Researcher: The target is a four-helix bundle protein from the Terrabacteria group.

Target sequence: MGKRGFEDLDCYKLALQVLREAYKLAERLPEHEKYGLASQLRRAATGVVLNIAEGYGRYHYLDSLRFYYMARGSLSEALSCFIACQTVGYNSEADLDRQRELAHRALQSLNGYIRYVRKQRQGQELFGNRPLRESDILYEFTDPESTSPEFTDPGRPR

Starting minibinder: DDEAREIAREIIEIADREIDRLPSPDERKEAYRLLEAALDNIEEEADRADISSPDLSEINELLERLADLIERFEEELEEDDSQ

Predicted structure:
């Protein structure tokens, strides 16, 4: 047994628990859901696991973040599938309570890891610590193209 | 928060329009700063969002777009510094 890398991440371990719950439920669904809720549930839960692993292997932190954002989306989708299953009677209320708690813990862990990855690689003297306002984007991007004289070449900024 | 997301969308639209037309390294650095600040603001919203919130899907989409733009501007800044 070698170094485990992404397998040691708490968010990955929790994603595996979500995956286990999803596959257990999907296996119990009636055959007519094979390409419906069962398929959706398996895909969403698999997406959480695979996207975390993929993001971990990326060299640039922005590539990692994009995969972690996709994992977060898949987690929400998996919970939506668990809720849908309970709504139509495939999943008990007690099972949903456990699945919802697990999804919440996975989200918290994933959010914490996302913040860690951001802080680690940004070289952050730039703290967007306060809420942005429209006034913050005033002068920096305004191009006078709609007001520039047609014969004037704006080309050389100083 | 809806206001934070609207501001982030505005920053994305401006950056997307201007990325090939930014006239100076200083303007590129400022664009990079605004994009990073927008990403931080949206990440704080993500931290507060409930797992079942419909807003989380939009938040993730904005974050993906912001990350793409930040990476492109980061590459532009590296080229500027090498010249």
């Amino acid at each position: 047994m070698g170094k485990r890398g992404f397998e040691d991440l708490d968010c990955y371990k929790l994603a595996l628990q979500v995956l286990r719950e999803a596959y257990k439920l999907a296996e119990r669904l009636p055959e007519h859901e094979k390409y419906g809720l069962a398929s959706q549930l398996r895909r969403a839960a698999t997406g959480v696991v695979l996207n975390i692993a993929e993001g971990y292997g990326r060299y640039h932190y922005l590539d990692s973040l994009r995969f972690y954002y996709m994992a977060r989306g898949s987690l929400s989708e998996a919970l939506s599938c668990f809720i849908a299953c309970q709504t139509v009677g495939y999943n008990s209320e007690a099972d949903l309570d456990r699945q919802r708690e697990l999804a919440h813990r996975a989200l918290q862990s994933l959010n914490g890891y996302i913040r860690y990855v951001r802080k680690q690689r940004q070289g952050q003297e730039l703290f967007g610590n306060r809420p942005l306002r429209e006034s913050d984007i005033l002068y920096e991007f305004t191009d006078p193209e709609s007001t520039s004289p047609e014969f004037t070449d704006p080309g050389r900024p100083r | 928060d809806d206001e934070a997301r609207e501001i982030a969308r505005e920053i994305i639209e401006i950056a997307d329009r201007e990325i090939d037309r930014l006239p100076s390294p200083d303007e590129r650095k400022e664009a990079y700063r605004l994009l990073e600040a927008a990403l931080d603001n949206i990440e704080e919203e993500a931290d507060r969002a409930d797992i079942s919130s419909p807003d989380l899907s939009e938040i993730n989409e904005l974050l993906e777009r912001l990350a793409d733009l930040i990476e492109r501007f980061e590459e532009e800044l590296e080229e500027d510094d090498s010249q």

Modeller: The structures and binding outcomes here are all computer predictions rather than measurements.

Researcher: Should I expect the binder mutations E44D and L56K to leave binding intact, or change it?

Modeller: Change it, much for the worse: the prediction finds no reliable binding pose. Glu44 in helix 2 only grazes the target, but Leu56 in helix 3 rests against target Arg72. Lysine there could repel the arginine, though the pair can't be separated. The starting sequence remains the working design.

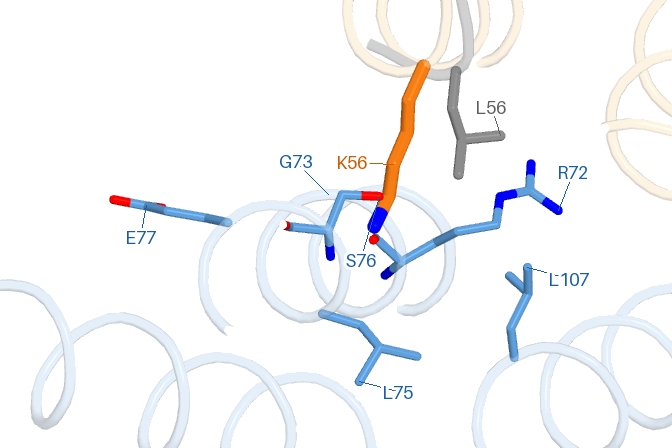
L56K overlaid on the earlier pose near target Arg72, Ser76 and Leu107, with the old side chain gray, the new orange and target residues blue. In every panel, a dashed line is a polar contact in that particular model; the text follows the consensus of the predictions, so the two can differ.

Researcher: Would you expect E30G, L63I and E71M to loosen the binder's hold?

Modeller: Yes, the predicted hold loosens drastically, leaving no dependable pose. Originally, Glu30 lies by target Glu140, Leu63 meets target Tyr69, and Glu71 forms a salt bridge with target Arg66. Glycine and beta-branched isoleucine suit helices less well than the residues they replace, which may contribute. None is kept.

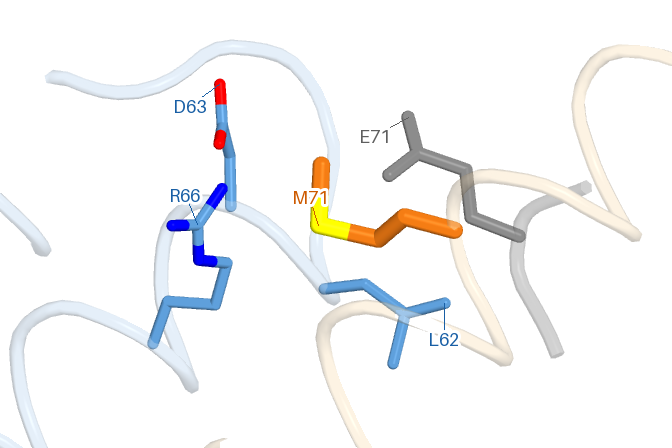
E71M with target Leu62, Asp63 and Arg66.

Researcher: Do A31K, A67S and I70S favour binding or disfavour it?

Modeller: They disfavour it in the prediction, so they are dropped. Ala31 in helix 2 touches target Phe141, whereas lysine finds no lasting partner. In helix 3, Ser67 stays against target Arg66 and hydrogen-bonds to target Leu62's backbone, while Ser70 still touches that leucine. Small polar side chains probably cover this greasy spot poorly.

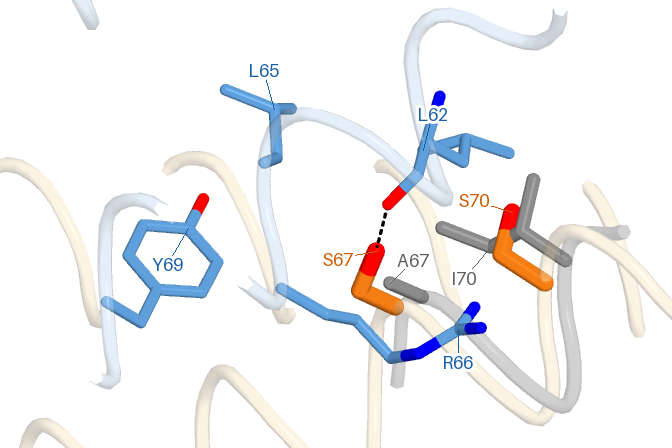
A67S and I70S with target Leu62, Leu65, Arg66 and Tyr69.

Researcher: Should I expect L34R, I51Q and L56I to change binding?

Modeller: Yes, greatly for the worse, with no credible pose predicted. In the working design, which stands, Leu34 lies on target Ile137 and Phe141, and the loop residue Ile51 nestles among target Leu75, Leu79 and Leu107. Putting charged or polar groups into such hydrophobic surroundings is probably costly. Isoleucine at 56 may also fit target Arg72 differently from leucine.

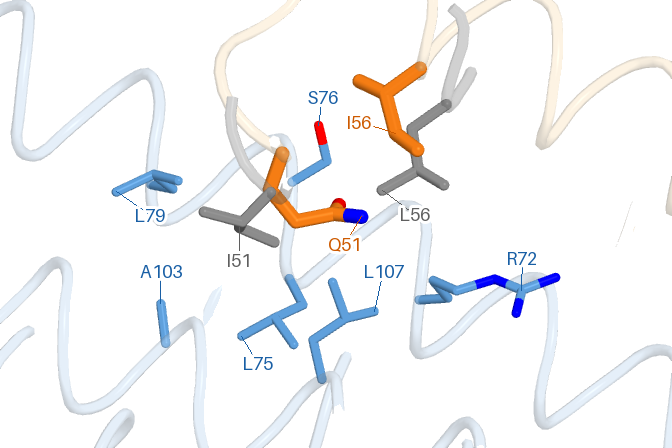
I51Q and L56I with target Arg72, Leu75, Leu79 and Leu107.

Researcher: Would you expect E27H and A67W to loosen the hold?

Modeller: Yes, it loosens in the model, and neither is retained. Position 27 in helix 2 has no regular target contact either way. Ala67 touches target Arg66, and tryptophan extends to target Leu62 and Tyr69 too, but the alanine's backbone hydrogen bond goes, as does binder Glu64's contact with Tyr69. The ring may be too bulky.

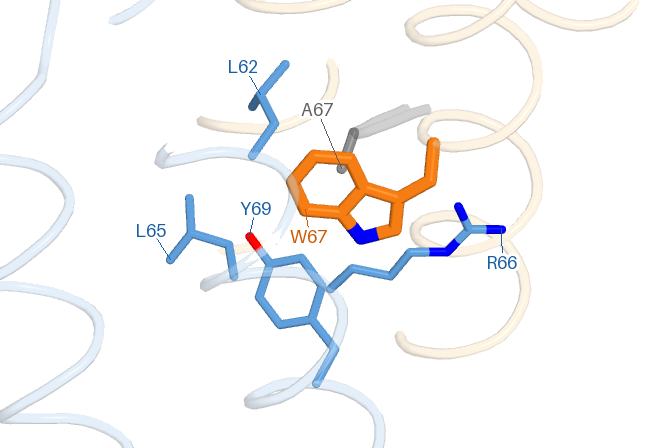
A67W with target Leu62, Leu65, Arg66 and Tyr69.

Researcher: Do N60E and A67Y favour binding or disfavour it?

Modeller: They strongly disfavour predicted binding; no convincing pose emerges, so both are discarded. Asn60 in helix 3 hydrogen-bonds to target Arg72. Glutamate could in principle pair with arginine, but its extra length may not fit. Tyrosine again puts a large ring at 67, and either mutation could be responsible.

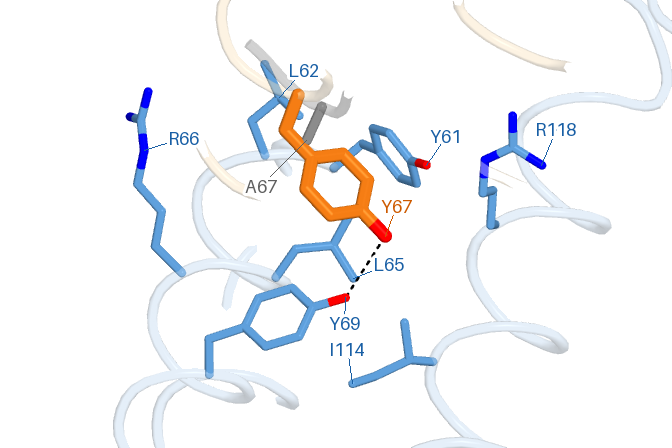
A67Y with target Leu62, Leu65, Arg66 and Tyr69.

Researcher: Should I expect S24G and E43D to leave binding intact?

Modeller: Yes, predicted binding is about the same, and the working design stays. Loop position 24 has no consistent target partner before or after. In helix 2, Glu43 hydrogen-bonds to target Tyr69 and pairs with target Arg72. The shorter aspartate loses the tyrosine but forms salt bridges with both Arg72 and target Arg118, which may compensate.

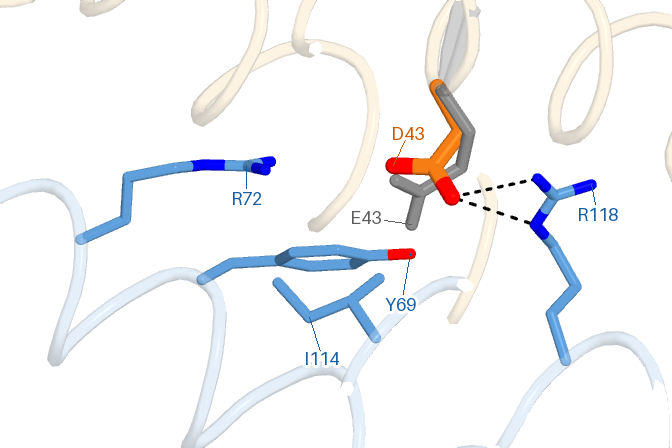
E43D with target Tyr69, Arg72 and Arg118.

Researcher: Would you expect S52G and A67V to loosen the hold?

Modeller: No, the predicted hold tightens, and this mutant becomes the working design. Loop position 52 just brushes target Leu79 as serine or glycine. Val67 gives up alanine's backbone hydrogen bond but fits among target Leu62, Leu65, Arg66 and Tyr69. Given the serine, tryptophan and tyrosine mutants, I infer that a compact hydrophobe suits this pocket, although glycine may share the credit.

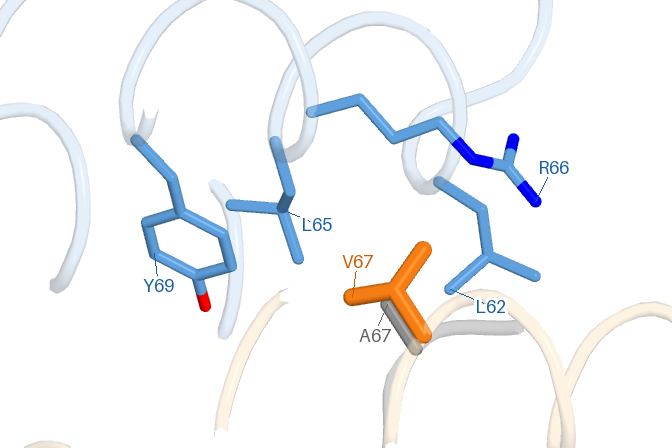
A67V with target Leu62, Leu65, Arg66 and Tyr69.

Researcher: Do E30R, N41V and L63V favour binding or disfavour it?

Modeller: The model says they disfavour it, so none carries forward. Position 30 now lacks a stable contact with either side chain, and Val63 keeps leucine's contact with target Tyr69. The clearest loss is in helix 2: Asn41 touches target Pro131 and hydrogen-bonds to target Leu132's backbone, while valine, with no polar side-chain group, does neither.

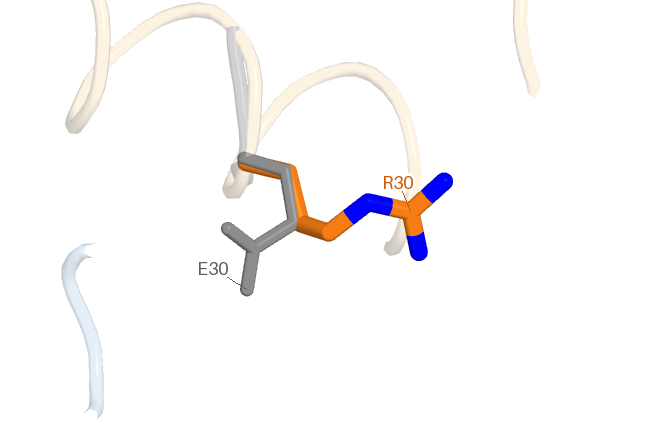
E30R, with the old binder overlaid on the new pose and no target residue near enough to draw.

Researcher: Should I expect A46H and N60V to leave binding intact, or change it?

Modeller: Change it, far for the worse, with no trustworthy pose predicted. Ala46 in helix 2 lies close enough for its backbone to hydrogen-bond to target Asn111, so histidine may crowd the junction. Valine cannot reproduce Asn60's side-chain hydrogen bond to target Arg72. Both explanations are inferences, and the mutant is set aside.

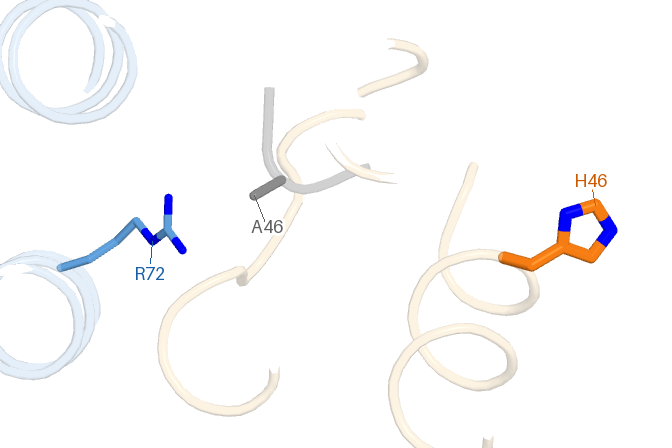
A46H overlaid on the earlier pose, with target Arg72.

Researcher: Would you expect I70M and E74Q to loosen the hold?

Modeller: No, they tighten it in the prediction, and both join the working design. Met70 keeps isoleucine's contact with target Leu62. Further along helix 3, Glu74 hydrogen-bonds to target His60, while glutamine bonds to target Glu125 instead. A neutral amide plausibly approaches that acid more easily. The pose also shifts, bringing binder Lys29 onto target Phe127 and binder Asp40 into a hydrogen bond with target Gln122, so the benefit may be distributed.

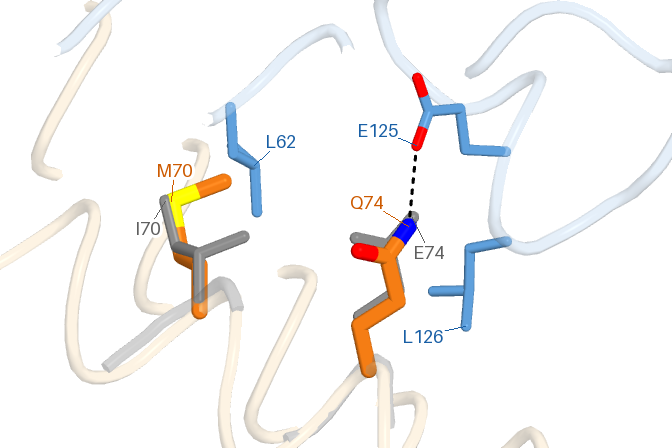
E74Q and I70M with target Leu62, Glu125 and Leu126, the old binder overlaid on the new pose.

Researcher: Do E30D and L39H favour binding or disfavour it?

Modeller: They disfavour predicted binding heavily, and neither stays. In the current pose, Glu30 touches target Phe141, a contact aspartate loses. Leu39, also in helix 2, lies against target Arg118, whereas histidine rests on target Tyr69 and hydrogen-bonds to it. The binder moves, and its Glu36 and Asp40 lose target Gln122. The new bond seems poor compensation.

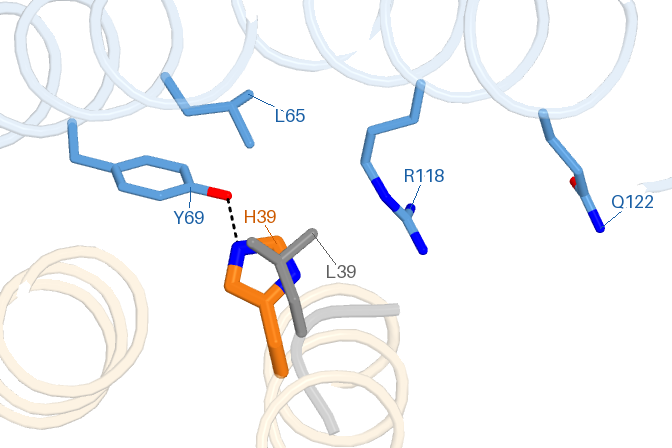
L39H with target Leu65, Tyr69, Arg118 and Gln122.

Researcher: Should I expect E36D, L56W and E71M to change binding?

Modeller: Yes, the predicted change is for the better, giving a new working design with a shifted pose. In helix 2, Glu36 only touches target Gln122; aspartate hydrogen-bonds to it and forms a salt bridge with target Arg118. Trp56 preserves leucine's contacts with target Arg72 and Leu107 and adds a hydrogen bond to target Ser76, as its ring NH allows.

Met71 trades the salt bridge to target Arg66 for packing against Arg66, Leu62 and Asp63, removing a negative charge beside that target aspartate. E71M also appears in an earlier mutant that fares badly, so its effect may depend on its companions.

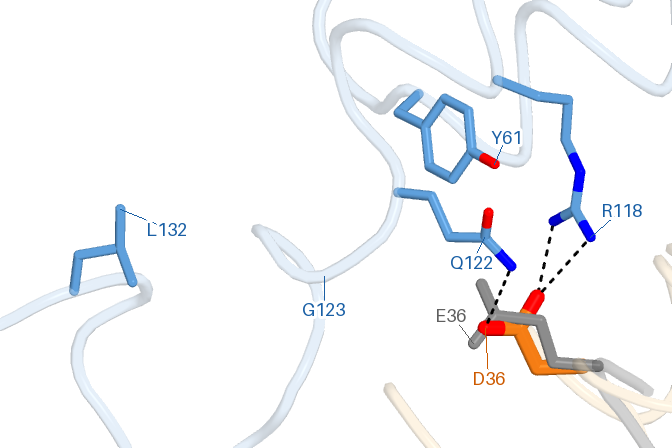
E36D with target Tyr61, Arg118 and Gln122.

Researcher: Would you expect S57N and D81R to loosen the hold?

Modeller: No, the predicted hold is essentially unchanged, so neither is adopted. Both are in helix 3, where position 57 has no persistent target contact either way. Asp81 skims target Phe127 and Gly128, and arginine settles on Gly128. The pose moves and binder Leu63 loses target Arg72, apparently with little net effect.

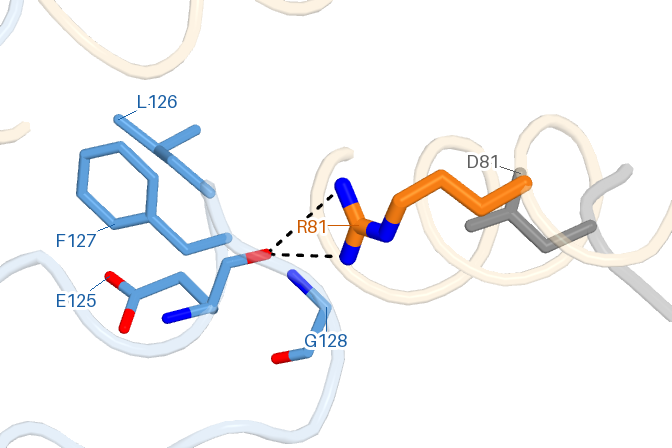
D81R with target Glu125, Leu126, Phe127 and Gly128.

Researcher: Do I7E and L63I favour binding or disfavour it?

Modeller: They disfavour it in the model, and the working design stands. Position 7 in helix 1 now has no regular target contact as either residue. Ile63 keeps target Tyr69 but loses Arg72, and the pose shifts so that binder Glu43 swaps its salt bridge from target Arg118 to Arg72. The previous mutant loses the same contact at 63 without penalty, so that alone doesn't explain the result.

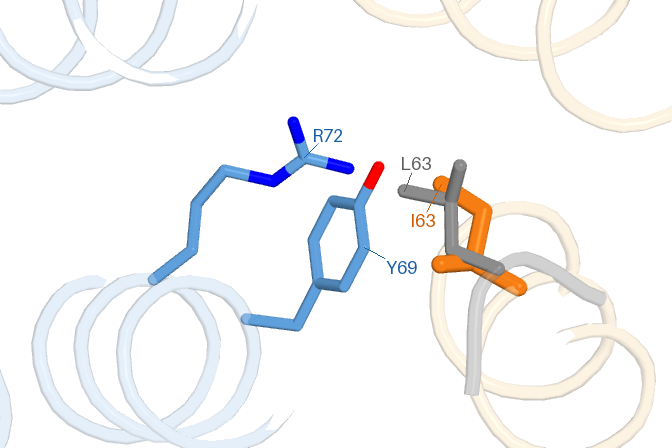
L63I with target Tyr69 and Arg72.

Researcher: Which design is best overall, and what does this target want?

Modeller: The best carries E36D, S52G, L56W, A67V, I70M, E71M and E74Q. Its predicted binding is far better than the start's, with a confidently modelled interface.

Final sequence: DDEAREIAREIIEIADREIDRLPSPDERKEAYRLLDAALDNIEEEADRADIGSPDWSEINELLERLVDLMMRFQEELEEDDSQ

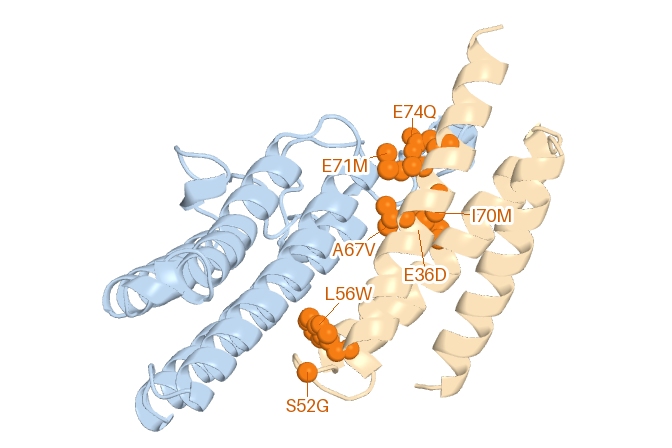
The final complex, with the target pale blue, the binder pale orange and side chains that differ from the start as orange spheres.

Modeller: The predictions favour acids along binder helix 2: Asp36, Asp40 and Glu43 around target Arg118, and Asp47 opposite target Arg115. They favour hydrophobic Ile51 among target Leu75, Leu79 and Leu107, with Trp56 nearby and Asn60 hydrogen-bonding to target Arg72. Binder Leu39 and Leu63 cover target Tyr69, while compact Val67 and flexible Met70 and Met71 gather around target Leu62. At the edge, binder Asp68 pairs with target Arg66 and neutral Gln74 meets target Glu125.

Since the mutations come in groups, the warnings are tentative. On the binder, the predictions argue against large rings or serine at 67, beta-branching at 63, replacing Asn60, extra bulk at 46, and polar side chains at 39 or 51.